Designing a minibinder against the aspartate carbamoyltransferase regulatory chain

This site poses two chemical problems at once: a strand edge offers backbone groups that need hydrogen-bond partners, while the adjoining helix offers small and nonpolar side chains, with an arginine at one end. The target is the regulatory chain of aspartate carbamoyltransferase from a Lentisphaerota bacterium, possibly one domain of it, and the binder has 65 residues. All structures here are predicted, and every binding outcome is computed from them rather than measured.

Target sequence: MSPHNQHLLIPKIERGYVIDHIPAGYGAQVMALIGRRPELENAVVTLGLNYLSTRMGRKDMIKLQADALPSRLMQMLALVSPGITIKRIANFEVIEKVVIQVPELFDNLARCINPNCITNAEPHVPTRFKRLESGSRHFKCAHCERVCTLDELAKHLKA

Starting design: MKKKKVKLKLKIPPEQVKLSELRKAIEEDLGRKISRDEFGVLAELFANSVGKGVEFEYLEDENNQ

Co-folded model of the target and the binder:
């Protein structure tokens, strides 16, 4: 493979953020989350899709030229895939690195999977989920007590 | 069916985009303003088209004016 066939490789950015270690195929979902953030309206987004990764086999990567990364976006990324890495860039160098983790308790990030939950009948009632046990991928709805998996939450993200 | 098929053809470089320019290009093609939710859907479709040309189909609610 010649180097010029690598023109889809993402160039370095001077300042902003790299959302790295996105499971391959999830970059488009992350782009949807980015597009919904009014704070990022003037951001420049660079997409790197289906890259080889020694950690994951294949990954997606997104670079954001923006002054700040909204906290709601970071929370939703944790539900999409724990282990996504956020790198802060200044002067073309990584100056800070955080691996995203799902919190023990979170509000209003995902809809409840129980169609009879009050939060699905009353849109203004925020959802609330608590991890069952440390390290568990199971979460309990505070309203209806239905237990759901992280994968189910990721499929029902709110706007 | 409340949906209609709309084909979008954007004139923006495929792998790098300023979000405000992407929104503006989409609105020009559709001939109307779009919400943040709708932009999220369209940004996802744009990302899926990267490397395949910047043409894609969108199912628009027939009541959008």
């Amino acid at each position: 493979m010649s180097p010029h066939n690598q023109h889809l490789l993402i160039p370095k950015i001077e300042r902003g953020y790299v959302i790295d270690h996105i499971p391959a195929g999830y970059g488009a979902q992350v782009m949807a989350l980015i597009g919904r953030r009014p704070e990022l309206e003037n951001a420049v987004v660079t997409l790197g899709l289906n890259y080889l990764s020694t950690r994951m086999g294949r990954k997606d990567m997104i670079k954001l030229q923006a002054d700040a990364l909204p906290s709601r976006l970071m929370q939703m990324l944790a539900l999409v895939s724990p282990g996504i890495t956020i790198k802060r860039i200044a002067n073309f160098e990584v100056i800070e690195k955080v691996v995203i983790q799902v919190p023990e308790l979170f509000d209003n990030l995902a809809r409840c999977i129980n169609p009879n939950c009050i939060t699905n009948a009353e849109p203004h009632v925020p959802t609330r989920f608590k991890r069952l046990e440390s390290g568990s991928r199971h979460f309990k709805c505070a309203h209806c007590e239905r237990v759901c998996t992280l994968d189910e939450l990721a499929k029902h993200l709110k706007a | 069916m409340k949906k209609k098929k709309v084909k979008l053809k954007l004139k923006i470089p495929p792998e790098q985009v300023k979000l405000s320019e992407l929104r503006k290009a989409i609105e020009e093609d559709l001939g109307r303003k779009i919400s943040r939710d709708e932009f999220g859907v369209l940004a996802e479709l744009f990302a899926n088209s990267v490397g395949k040309g910047v043409e894609f189909e969108y199912l628009e609610d027939e009541n959008n004016q």

Target residues are always marked as such; all others are the binder's. Initially, E15, V17, L19 and S20 form backbone hydrogen bonds with target L47, V45, A43 and E41, respectively. The binder's second helix lies against the target helix spanning A28 to R36. Each step is made from, and compared with, the best design so far.

1. R36→A with E44→Y is expected to hurt binding severely. In the second helix, R36 originally lies against target R36 and P38, and E44 against target A28 and A32. The variant has no reliably predicted placement. A ring may be too bulky opposite two alanines, but the shortening of R36 could also contribute. The starting design stays.

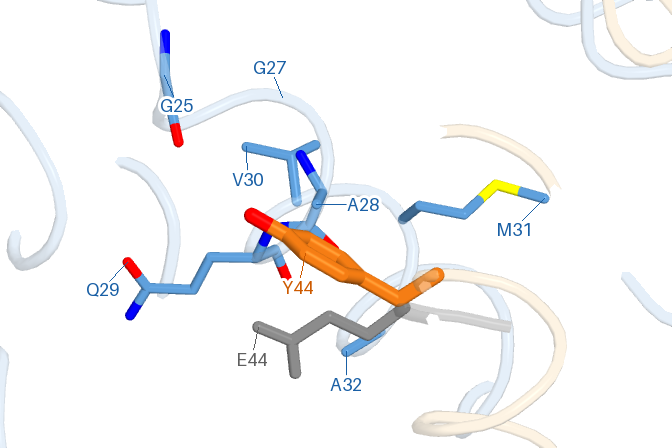
E44→Y near target A28, Q29 and A32, overlaid on the earlier pose, with the old side chain gray, the new one orange and target residues blue. In every panel, a dashed line is a polar contact in that particular model; the description keeps to bonds found in a majority of the models.

2. A large predicted loss follows G40→Y with E44→L, and the pair is dropped. G40, also in the second helix, only grazes target A32 and R36. No dependable complex emerges. Putting tyrosine where there was no side chain could force the helices apart, although leucine's role cannot be separated.

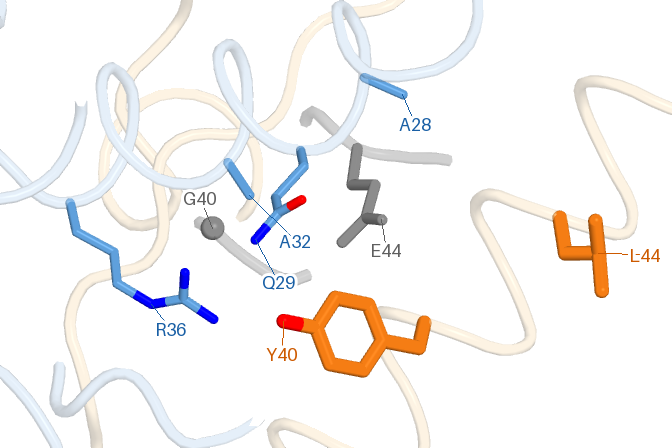
G40→Y and E44→L, overlaid on the earlier pose, near target A28, A32 and R36.

3. G40→I with E44→I is also expected to hurt badly and is discarded. The binding position is again uncertain. Isoleucine branches close to the backbone and may crowd the approach to target A28 and A32, so a nonpolar surface need not welcome larger nonpolar partners.

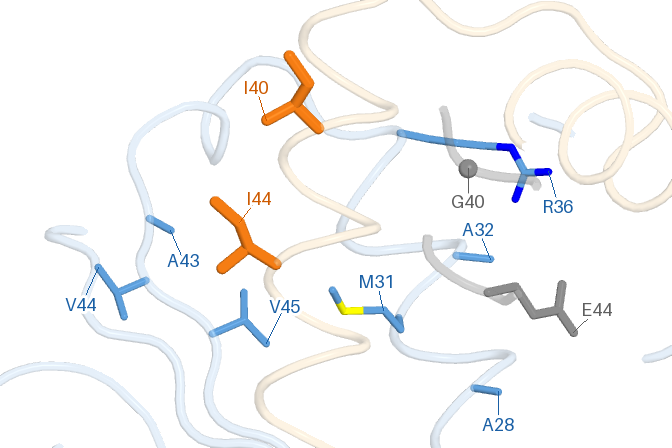
G40→I and E44→I, overlaid on the earlier pose, near target A28, M31, A32 and R36.

4. K18→Q with F39→L is expected to hurt, so neither is kept. Loop residue K18 rests on target N42 and V44, and helical F39 covers target G35. The variant's placement is too uncertain to give new contacts. Leucine may cover the exposed backbone at a glycine less well than a flat ring does.

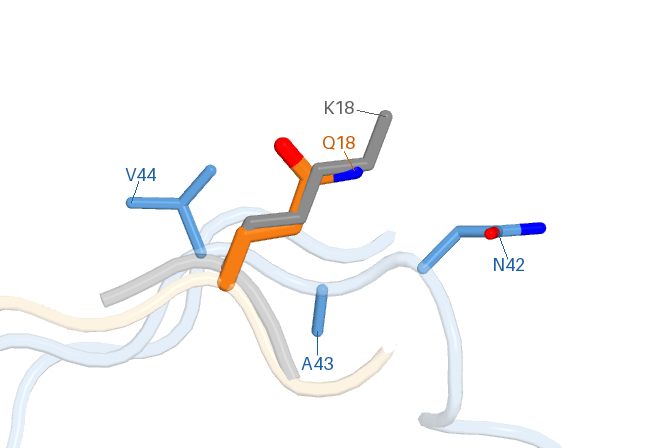
K18→Q beside target N42, A43 and V44.

5. Predicted binding weakens with R36→L and F39→V, and the starting design remains. L36 touches target P38 but no longer target R36, while V39 still meets target G35. The binder shifts, and L19 trades target L40 for I34. The smaller side chains may seat the helix differently.

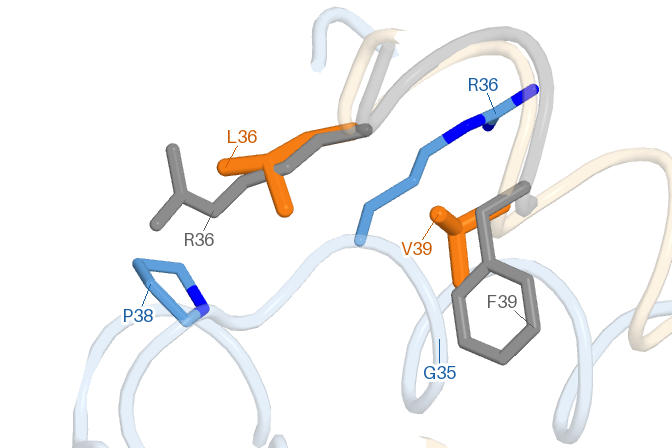
R36→L and F39→V beside target G35, R36 and P38.

6. V17→E with E44→I is expected to hurt greatly and is rejected. The model cannot settle on a placement. Glutamate could in principle keep V17's backbone bond to target V45, but it brings charge to a nonpolar neighbor. Every replacement of E44 so far accompanies a large loss, though none is tested alone.

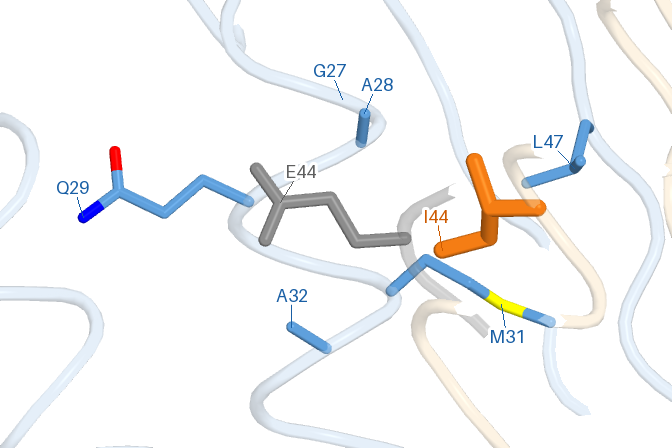
E44→I, overlaid on the earlier pose, near target A28, M31 and A32.

7. For Q16→W with L19→F, the prediction is much weaker binding, and both are dropped. Loop residue Q16 contacts target V44 and hydrogen-bonds to target T46. L19, in the first helix, nestles against target L40 and V45. No trustworthy arrangement is found with the two rings, suggesting that at least one fits poorly.

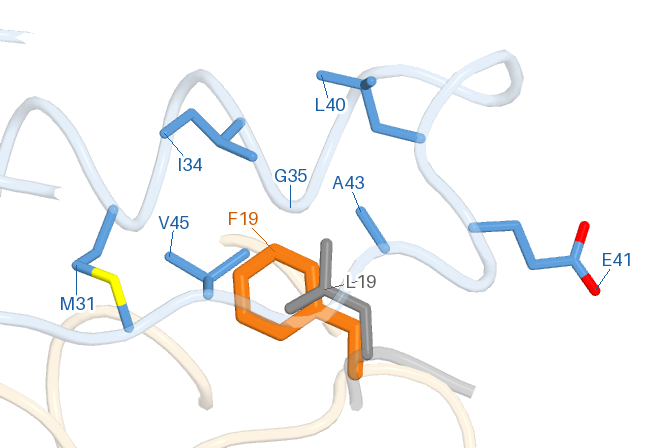
L19→F among target I34, L40, A43 and V45.

8. R36→N with A43→V is expected to hurt and is not retained. N36 keeps contact with target R36 but loses target P38. V43, in the second helix, touches target M31 as alanine did, yet the binder moves. Valine's extra bulk may displace it.

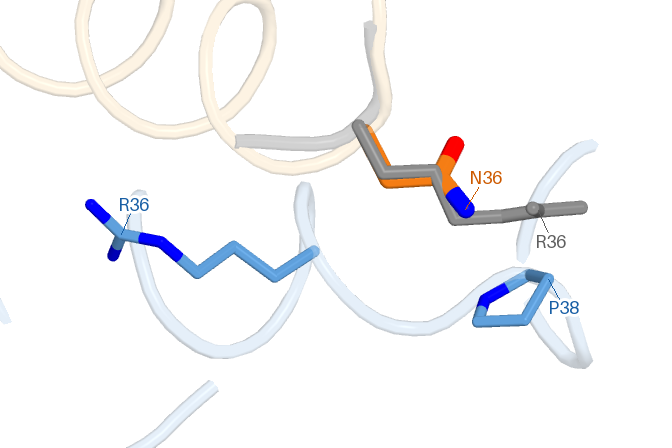
R36→N beside target R36 and P38.

9. L19→K with F39→K brings a steep predicted decline, leaving the starting design in place. The variant has no credible docked position. Both substitutions put charge where nonpolar groups cover the target, at its L40 and V45 and at its G35, and burying lysine there is probably costly.

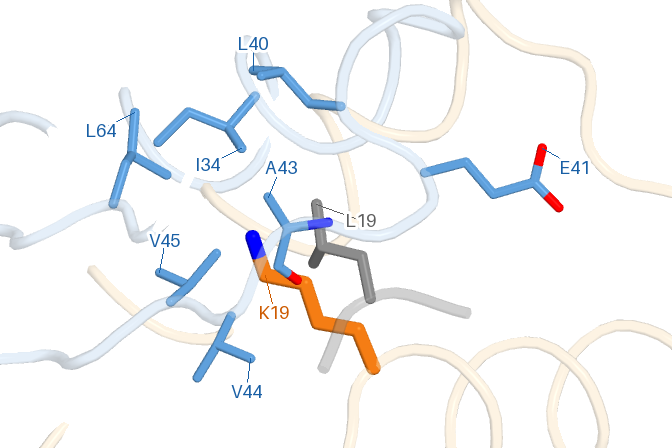
L19→K, overlaid on the earlier pose, among target I34, L40 and V45.

10. D29→Q with R36→N is expected to help greatly, and this becomes the best design so far. Position 29, in the first helix, has no persistent target contact before or after. N36 touches target R36 and gives up target P38. Removing a positive charge opposite an arginine may relieve repulsion, but that cannot be the whole explanation, since steps 1, 5 and 8 remove it too. The partner substitutions evidently matter, and the credit belongs to the pair.

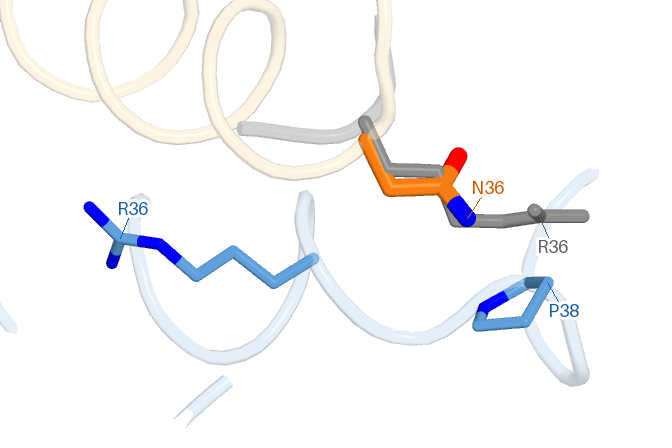
R36→N with target R36 and P38.

11. E15→L with N48→K is expected to hurt heavily, so the step 10 design stands. L15 preserves the loop's backbone bond to target L47. In the second helix, K48 rests on target A28, which N48 scarcely reached, and P14 gains contacts with target L8, I10 and P11. These added contacts do not explain the loss.

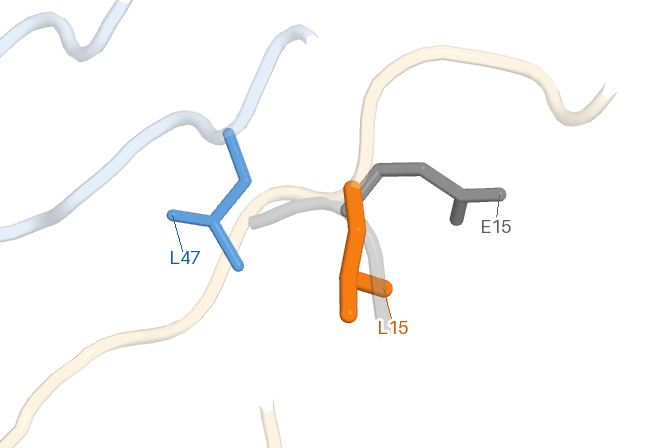
E15→L beside target L47.

12. Binding is predicted to suffer greatly from E15→Q with Q16→E, and the pair is set aside. Q15 keeps the backbone bond to target L47, and E16 still lies on target V44. With these contacts unchanged, the cause is unclear, though the location of the loop's negative charge may matter.

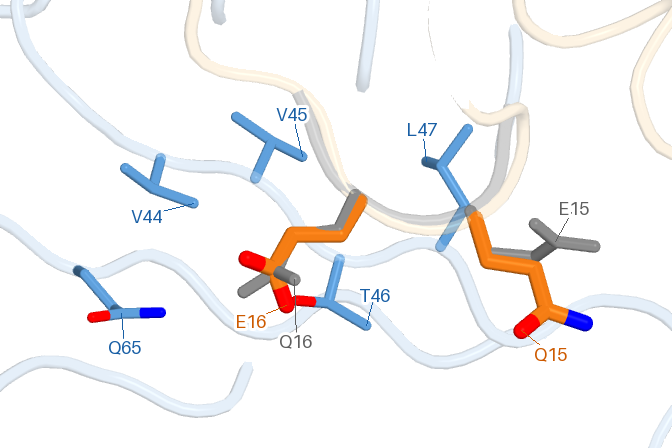
E15→Q and Q16→E along target V44, V45, T46 and L47.

13. R23→Q with V41→L is expected to hurt sharply and is not adopted. R23 in the first helix only brushes target G35, as V41 in the second does target R36. The variant cannot be placed with confidence. Such marginal contacts explain little; these residues may instead support the binder's own shape.

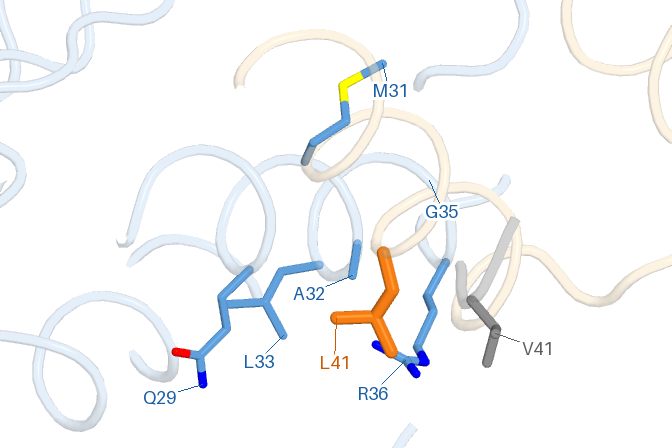
V41→L, overlaid on the earlier pose, near target A32, G35 and R36.

14. A large setback is predicted for L19→N with N36→F, and neither is carried forward. L19 here contacts target L40, E41 and V45, and N36 contacts target R36. The new complex is poorly defined. Asparagine probably suits the largely nonpolar patch less well than leucine, and phenylalanine may add crowding at the other position.

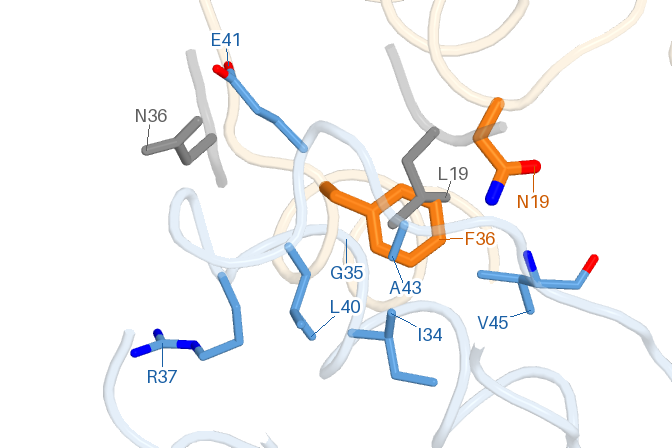
L19→N and N36→F, overlaid on the earlier pose, near target G35, L40 and V45.

15. Q16→N with N48→K is expected to help, giving a new best design so far. The shorter N16 only skims target V44 and V45, while K48 settles against target A28. The loop pairs differently: P14 takes over the backbone bond to target L47 and rests against that residue, and E15's backbone bonds to target T46. K18 loses target N42, and D37 loses its salt bridge to target R36. The new pairing may outweigh these losses. K48 also appears in step 11, so it does not ensure a gain.

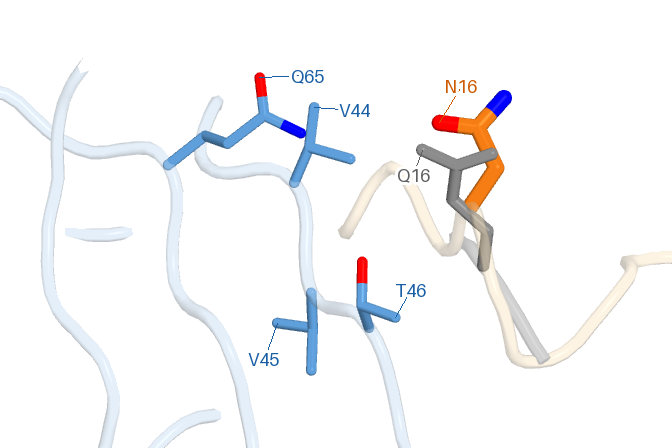
Q16→N beside target V44, V45 and T46.

16. K5→I with P13→D is expected to make essentially no difference, and the step 15 design is kept. Neither position 5, in the first strand, nor position 13, in the loop, holds a steady target contact before or after, consistent with the neutral result.

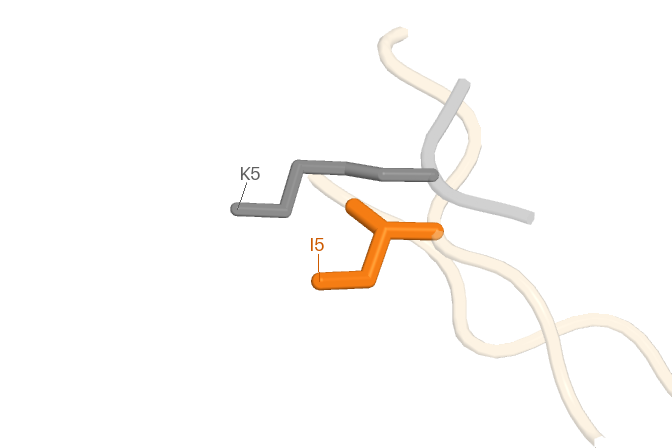
K5→I, with no target residue near enough to be drawn.

17. E15→L with A43→S is expected to hurt severely and is discarded. S43 still touches target M31, but L15 now takes the backbone bond to target L47. P14 loses both its contacts with that residue, and V17 stops packing against target V45. N16 gains a hydrogen bond to target T46, K18 regains target N42, and D37's salt bridge returns. The loop thus largely reverts to its earlier pairing, which may underlie the loss, although serine's polarity beside methionine could also count.

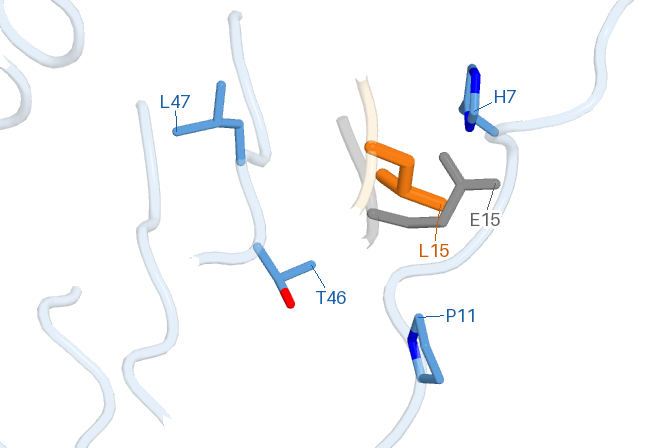
E15→L near target H7, P11, T46 and L47.

The best design overall is that of step 15, carrying Q16→N, D29→Q, R36→N and N48→K. It is predicted to bind far better than the start, with a confidently modelled interface.

Final design: MKKKKVKLKLKIPPENVKLSELRKAIEEQLGRKISNDEFGVLAELFAKSVGKGVEFEYLEDENNQ

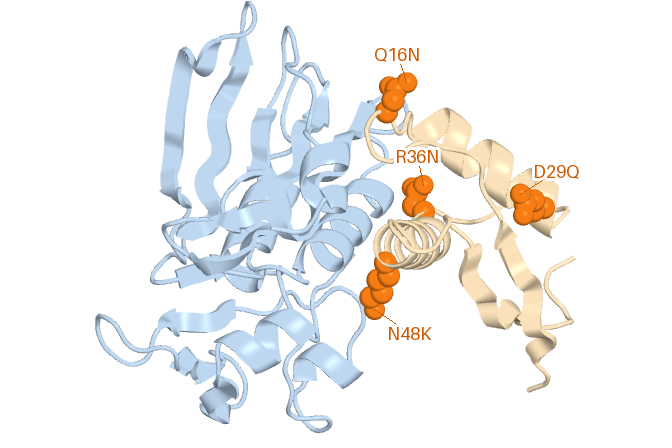
The final complex, with the target pale blue, the binder pale orange and side chains that differ from the start as orange spheres.

The predictions favor a binder that follows the target's strand edge with backbone hydrogen bonds: P14 to target L47, E15 to target T46, V17 to target V45, L19 to target A43 and S20 to target E41. Nonpolar side chains cover this region, with L19 on target L40 and V45, F46 on target L47 and V50 on target L49. Against the target helix, they favor aromatic F39 over target G35, small residues at 40, 43 and 47, and the flexible chains of E44 and K48 by target A28. Neutral, polar N36 opposite target R36 is favored together with Q29, and the short N16 together with K48.

Because every substitution is tested in a pair, these preferences remain inferences. The predictions argue against bulk at 40, branched or aromatic residues at 44, and replacing L19, F39, A43 or E15 with the residues tried. Extra contacts, even a salt bridge, do not by themselves signal stronger predicted binding.